Target, a DRTGG domain-containing protein from the Terrabacteria group: MTLAEAIEVLQAETVVPAPEGDRELAAGFASDLMSDVLAFARQDTLLLTGLATDQTIRTAAVRHLAAVVVVADKEVSSDMLEAAREEDIPLCRTAMSKFAACGRLWEKGLSAVENGKPRDA

Starting binder: HSESDEEEFEEIKRRMIFRAKQIIEVFKKLDLSEEELEEAKEFAAKVVFNDFMSSFSDFDDENLEEFYEELKEAMQ

Modelled complex:
């Protein structure tokens, strides 16, 4: 699944686009706790979160995540926007709740991060 | 003072140390220099502190510094 496909599935608004146009997604991970993201996410993971802060973006940059999706139509602060541009982290918004967003991506075959096992393997 | 409050705070500190150690073990598997690893540990401590302490109104720099020192001791 690519980022562009995920944006379509989530009916998401792109706030900061991928600088190279599009990306492959290795997995999805949903959390509002950035310490869980640091511990359990992996490179090229799509993060779904209700925590719309600059720390979210810094966390994504440290773990080399593919992108951040802000769920539930939460507003993106100016600090989050600046961080996303500085770190080249694609940033999107969706009106879907975190559970709905995860469910839609799961139906389309996006893998979870757990133990590195793809769900559709 | 309340013994239950002190027990709750000590439990939160233990949980923060455990999570920070988990994250640092992940960082050690990344190909980081010693300097990059130390910066990453500091960031991880800040993230863990923010996650656990934001709901308790004890969210300040002095408590973060104390946590970071305890974490360094726990990592020895």
């Amino acid at each position: 699944m690519t980022l562009a496909e995920a944006i379509e599935v989530l009916q998401a608004e792109t706030v900061v686009p991928a600088p190279e146009g599009d990306r492959e997604l290795a997995a999805g991970f949903a959390s509002d706790l950035m310490s869980d993201v640091l511990a359990f996410a992996r490179q090229d993971t799509l993060l779904l979160t209700g925590l719309a802060t600059d720390q979210t973006i810094r966390t994504a940059a440290v773990r080399h995540l593919a992108a951040v999706v802000v769920v539930a139509d939460k507003e993106v602060s100016s600090d989050m926007l600046e961080a996303a541009r500085e770190e080249d982290i694609p940033l999107c918004r969706t009106a879907m709740s975190k559970f709905a967003a995860c469910g839609r991506l799961w139906e389309k075959g996006l893998s979870a991060v757990e133990n590195g096992k793809p769900r559709d393997a | 003072h309340s013994e239950s409050d002190e027990e709750e705070f000590e439990e939160i500190k233990r949980r923060m140390i455990f999570r920070a150690k988990q994250i640092i073990e992940v960082f050690k598997k990344l190909d980081l220099s010693e300097e990059e690893l130390e910066e990453a540990k500091e960031f991880a401590a800040k993230v863990v502190f923010n996650d656990f302490m934001s709901s308790f109104s004890d969210f300040d720099d002095e408590n973060l510094e104390e946590f970071y020192e305890e974490l360094k001791e726990a990592m020895q």

All structures and effects described here come from computation, and none has been confirmed by experiment.

## Round 1

Against the target, the variant changing glutamine 22 to lysine and isoleucine 23 to arginine is predicted to perform far worse than the starting design. In the binder's first helix, Gln22 lies against target Phe40, and Ile23 against Ser35, Leu38 and Ala39. The variant cannot be placed reliably. Positive charges probably suit this largely nonpolar patch poorly, though the edits cannot be judged separately.

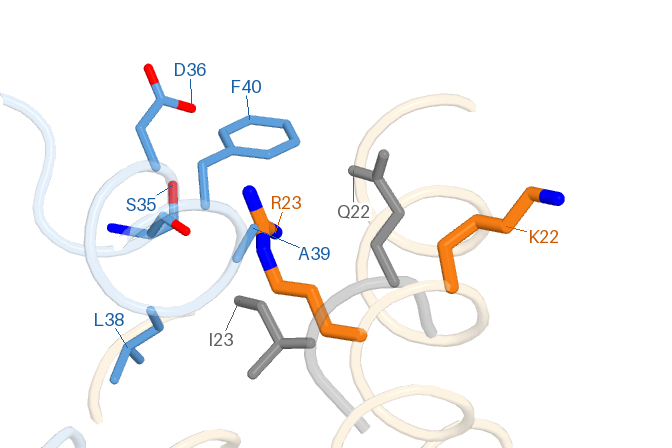
Glutamine 22 to lysine and isoleucine 23 to arginine, overlaid on the earlier pose near target Leu38, Ala39 and Phe40, with old side chains gray, new ones orange and target residues blue. These views use one predicted model apiece and draw its polar contacts as dashes; the description keeps to bonds found in a majority of the models.

## Round 2

Predicted binding, given phenylalanine 27 to histidine, drops sharply. Phe27, in the first helix, rests on target Leu38 and Val62, whereas the variant has no dependable placement. Histidine retains a ring but is more polar, suggesting that this site needs hydrophobicity.

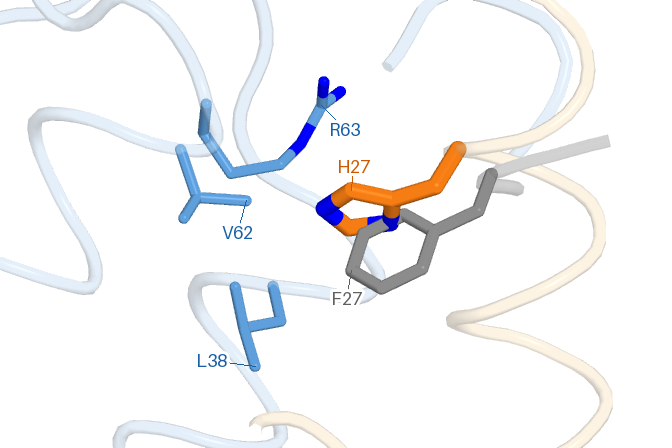
Phenylalanine 27 to histidine, with target Leu38, Val62 and Arg63.

## Round 3

Once valine 47 is changed to threonine, the binder is expected to hold the target more loosely. From the second helix, Val47 meets target Met34, Ser35, Leu38 and Gln55; threonine keeps all but Gln55. The shapes are similar, so the cost may lie in putting a hydroxyl beside nonpolar side chains.

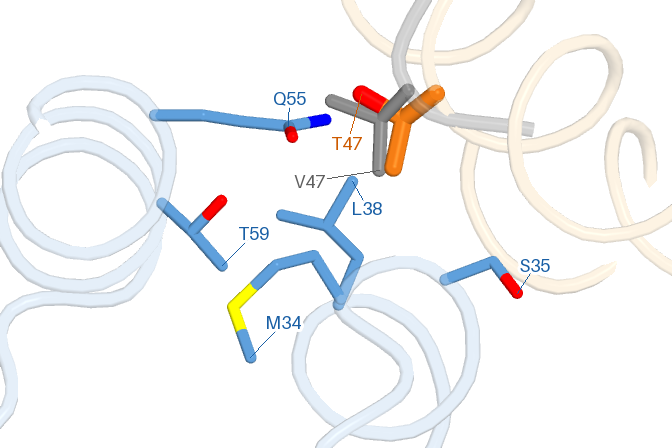
Valine 47 to threonine, with target Met34, Ser35, Leu38 and Gln55.

## Round 4

Placed in the working design, arginine 19 to valine, valine 47 to isoleucine and aspartate 51 to arginine appear strongly unfavorable to modelled binding. Binder Arg19 forms a salt bridge with target Asp36. Binder Asp51 touches Leu33 and hydrogen-bonds to Ser35 and the backbone of Met34 and Ser35. The variant's position is uncertain, plausibly because these polar anchors are removed, although the bulkier Ile47 may contribute.

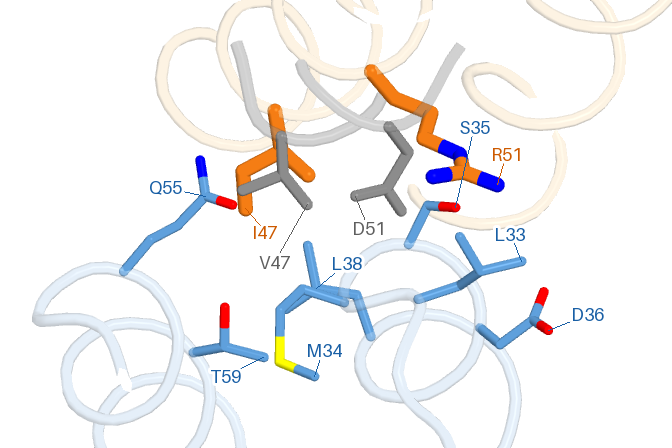
Aspartate 51 to arginine and valine 47 to isoleucine, overlaid on the earlier pose near target Met34, Ser35 and Leu38.

## Round 5

Alanine 40 to tyrosine, in the binder's second helix, favors predicted binding. Alanine makes no consistent contact, whereas tyrosine reaches target Val62, probably covering more of its hydrophobic surface. Tyr40 joins the working design.

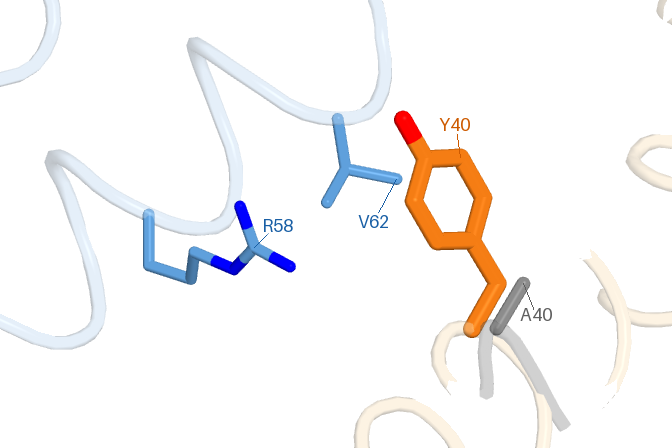
Alanine 40 to tyrosine, with target Arg58 and Val62.

## Round 6

Versus the working design, the variant with phenylalanine 27 to lysine and valine 48 to alanine is predicted to bind far worse. No reliable complex emerges. Binder Val48 only grazes target Ser35, so losing the ring against Leu38 and Val62 is the likelier cause, consistent with round 2.

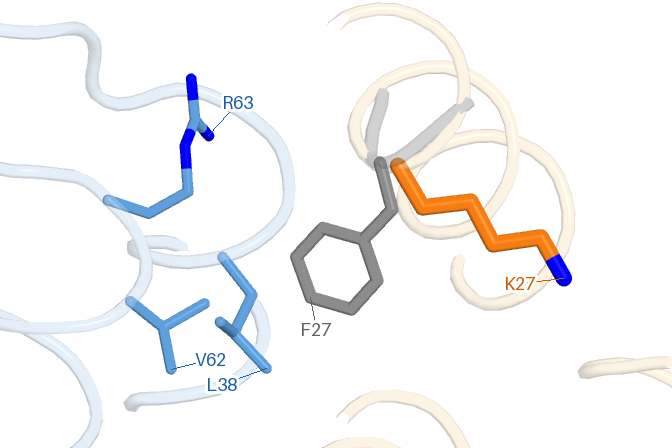
Phenylalanine 27 to lysine, with target Leu38, Val62 and Arg63.

## Round 7

The variant combining phenylalanine 43 to tryptophan, alanine 44 to serine and aspartate 51 to threonine performs far worse in the prediction than the working design. In the second helix, Phe43 nestles among target Leu38, Gln55, Arg58, Thr59 and Val62, while Ala44 skims Leu38. The variant cannot be positioned with confidence. Crowding by tryptophan, added polarity at 44 or loss of the Asp51 carboxylate could each be responsible.

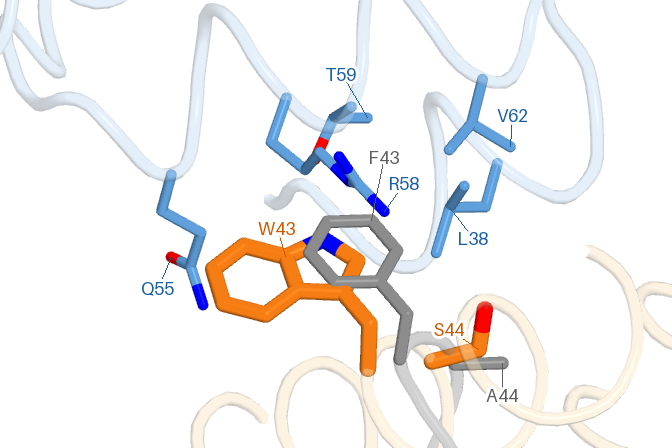
Phenylalanine 43 to tryptophan and alanine 44 to serine, with target Leu38, Arg58, Thr59 and Val62.

## Round 8

Computed binding, given phenylalanine 27 to glutamine and phenylalanine 43 to glutamine, falls steeply. Both binder rings lie against target Leu38 and Val62, and without them the arrangement is unresolved. Polar amides are presumably poor substitutes on this surface.

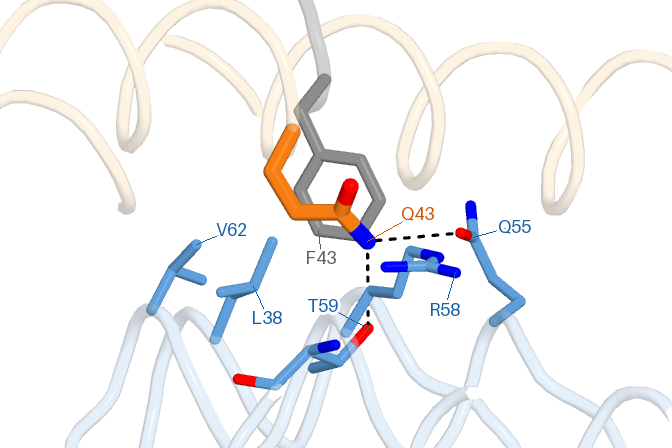
Phenylalanine 43 to glutamine, with target Leu38, Arg58, Thr59 and Val62.

## Round 9

Once arginine 19 to serine, isoleucine 23 to phenylalanine and aspartate 51 to asparagine are in place, the binder is expected to bind much more loosely. The model finds no trustworthy pose. Serine cannot form the salt bridge to target Asp36, phenylalanine may crowd Leu38 and Ala39, and neutral asparagine may accept hydrogen bonds from the Met34 and Ser35 backbone less strongly. Their individual effects are unknown.

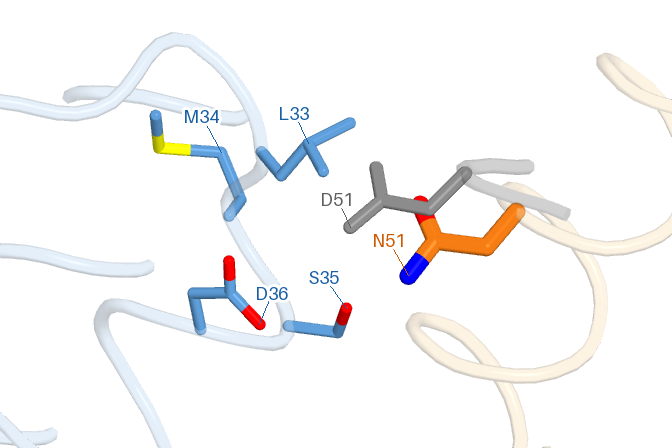
Aspartate 51 to asparagine, overlaid on the earlier pose near target Leu33, Met34, Ser35 and Asp36.

## Round 10

Phenylalanine 43 to valine, when placed in the working design, seems unfavorable to predicted binding. Valine still meets target Arg58 and Val62 but loses Leu38, Gln55 and Thr59, and binder Phe27 also leaves Leu38. Hydrophobicity alone appears insufficient without the ring's reach.

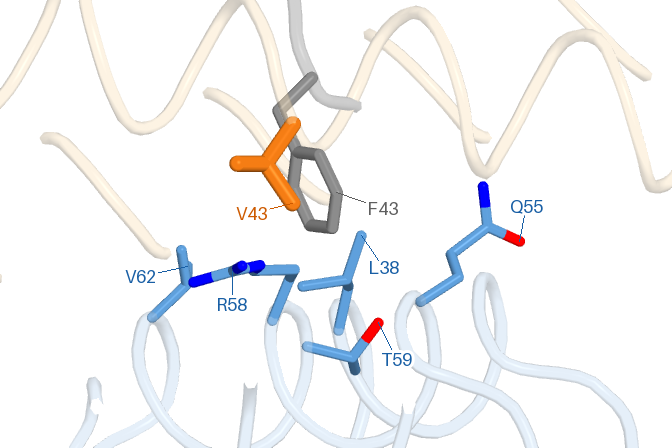
Phenylalanine 43 to valine, with target Leu38, Gln55, Arg58, Thr59 and Val62.

## Round 11

Together, methionine 16 to phenylalanine, leucine 30 to methionine and aspartate 31 to glycine favor modelled binding. Position 16 in the first helix and position 31 in the following loop make no consistent contact before or after. Leu30 brushes target Val62, and Met30 also brushes Arg63. Contact with target Ser35 is gained by binder Arg19, while Asp51 packs less closely against it but keeps its hydrogen bonds. These small shifts do not clearly explain the gain. All three edits are carried forward.

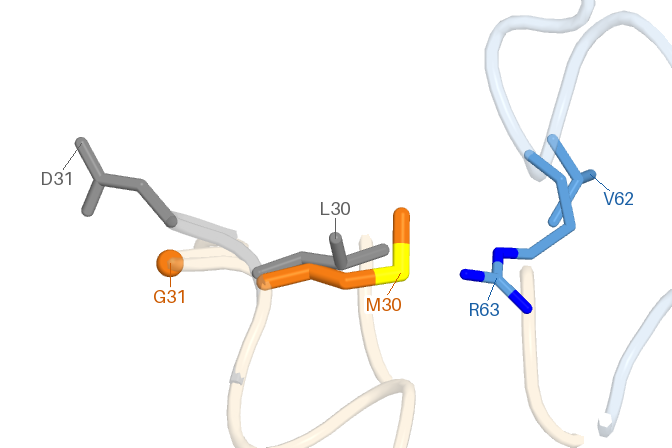
Leucine 30 to methionine and aspartate 31 to glycine, with target Val62 and Arg63.

## Round 12

Versus the working design, the variant with glutamate 25 to alanine and lysine 72 to glutamate is predicted to bind better. Neither position, in the first and third helices respectively, steadily touches the target before or after, so contacts offer no explanation. Both edits are retained.

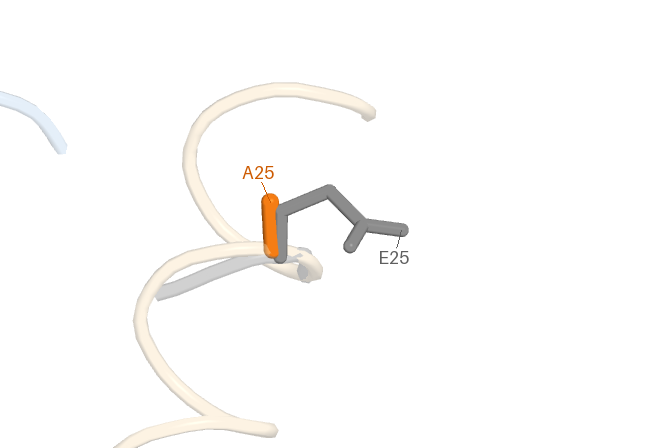
Glutamate 25 to alanine, with no target residue near enough to show.

## Round 13

The alanine 45 to threonine variant is predicted to perform on par with the working design. Neither side chain engages the target from this second-helix position, which may explain the tolerance. Ala45 stays.

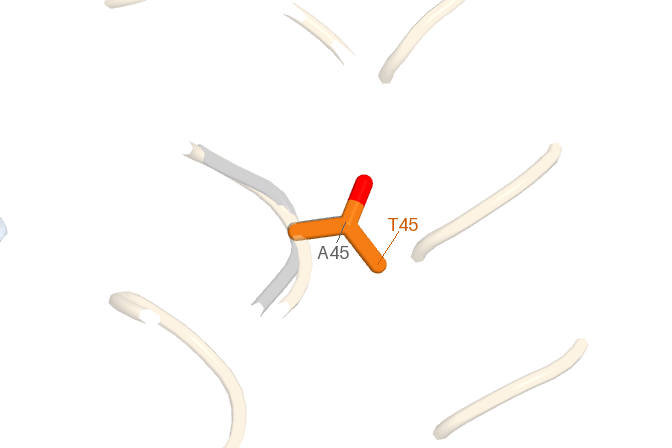
Alanine 45 to threonine, with no target residue within drawing range.

## Round 14

Expected binding, given glutamate 10 to arginine, valine 26 to alanine and lysine 28 to leucine, stays about level. In the first helix, positions 10 and 28 make no lasting contact, and either residue at 26 only skims target Leu38, Ala39 and Arg63. Binder Met30 settles against Arg63 without evident benefit. The edits are not kept.

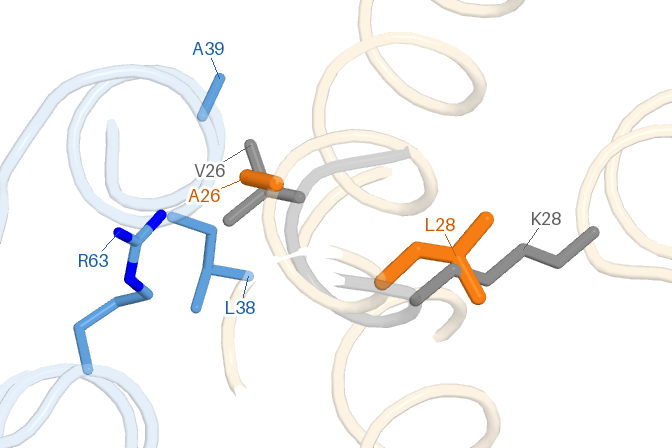
Valine 26 to alanine and lysine 28 to leucine, with target Leu38, Ala39 and Arg63.

## Round 15

Once valine 47 is changed to phenylalanine, the binder is predicted to bind much more loosely. The ring keeps target Met34, Ser35 and Gln55 but loses Leu38. Elsewhere, binder Asp51 loses its hydrogen bond to the Met34 backbone, Phe43 leaves Gln55, and Gln22 shifts from target Phe40 to Ala39. New contacts, from binder Phe18 to Phe40 and Arg19 to Ser35, do not compensate. The ring is probably too large and displaces the binder.

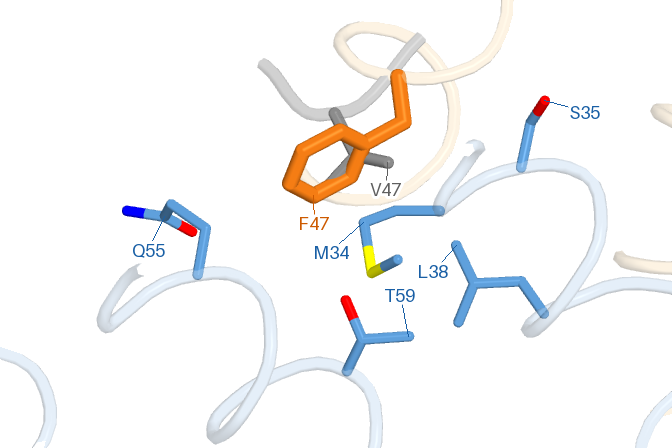
Valine 47 to phenylalanine, with target Met34, Ser35, Leu38 and Gln55.

## Round 16

Phenylalanine 18 to valine and valine 26 to alanine, placed in the working design, seem inconsequential for computed binding. Position 18 in the first helix has no stable contact either way, position 26 remains marginal, and binder Met30 again meets target Arg63. Neither edit is kept.

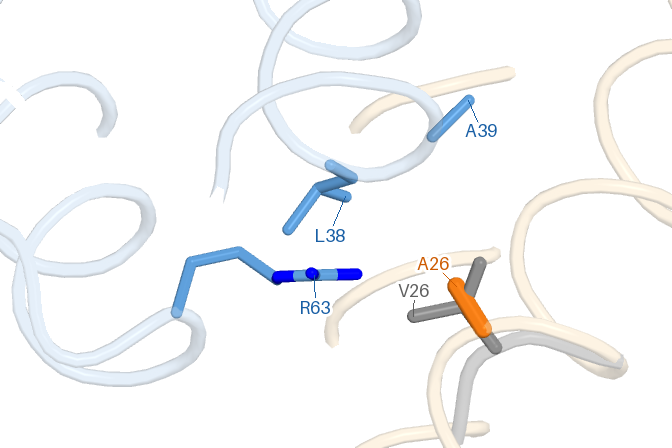
Valine 26 to alanine, with target Leu38, Ala39 and Arg63.

## Final design

The best design comes from round 12 and carries Phe16, Ala25, Met30, Gly31, Tyr40 and Glu72. It is predicted to bind far better than the starting binder, with a confidently modelled interface.

Final binder: HSESDEEEFEEIKRRFIFRAKQIIAVFKKMGLSEEELEEYKEFAAKVVFNDFMSSFSDFDDENLEEFYEELEEAMQ

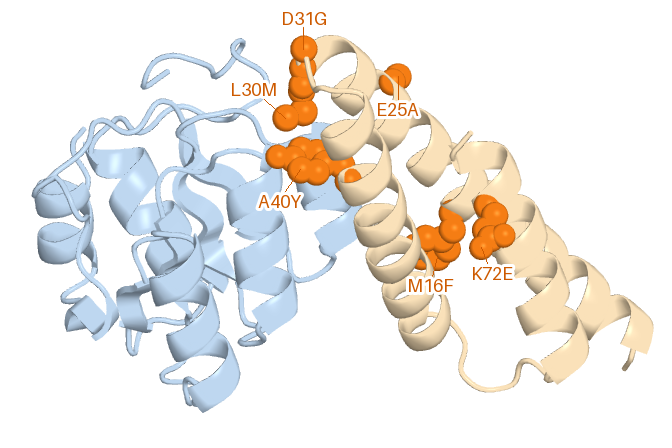
The final complex, with the target pale blue, the binder pale orange and side chains that differ from the start as orange spheres.

## What the target prefers

The predictions favor hydrophobic coverage of the target surface around Leu38 and Val62. This comes from phenylalanines at binder positions 27 and 43, a tyrosine at 40 that reaches Val62, and a compact, nonpolar valine at 47 against Met34 and Leu38. They also favor retaining binder Ile23 against Leu38 and Ala39, Gln22 against target Phe40, Arg19 paired with Asp36, and Asp51 hydrogen-bonded to Met34 and Ser35, although these positions were changed only alongside others.

The changes to avoid, by these predictions, are polar or charged residues at 27, a small side chain at 43, and either a hydroxyl or a large ring at 47. Peripheral positions are more tolerant, and some edits there improve predicted binding for reasons the contacts do not reveal.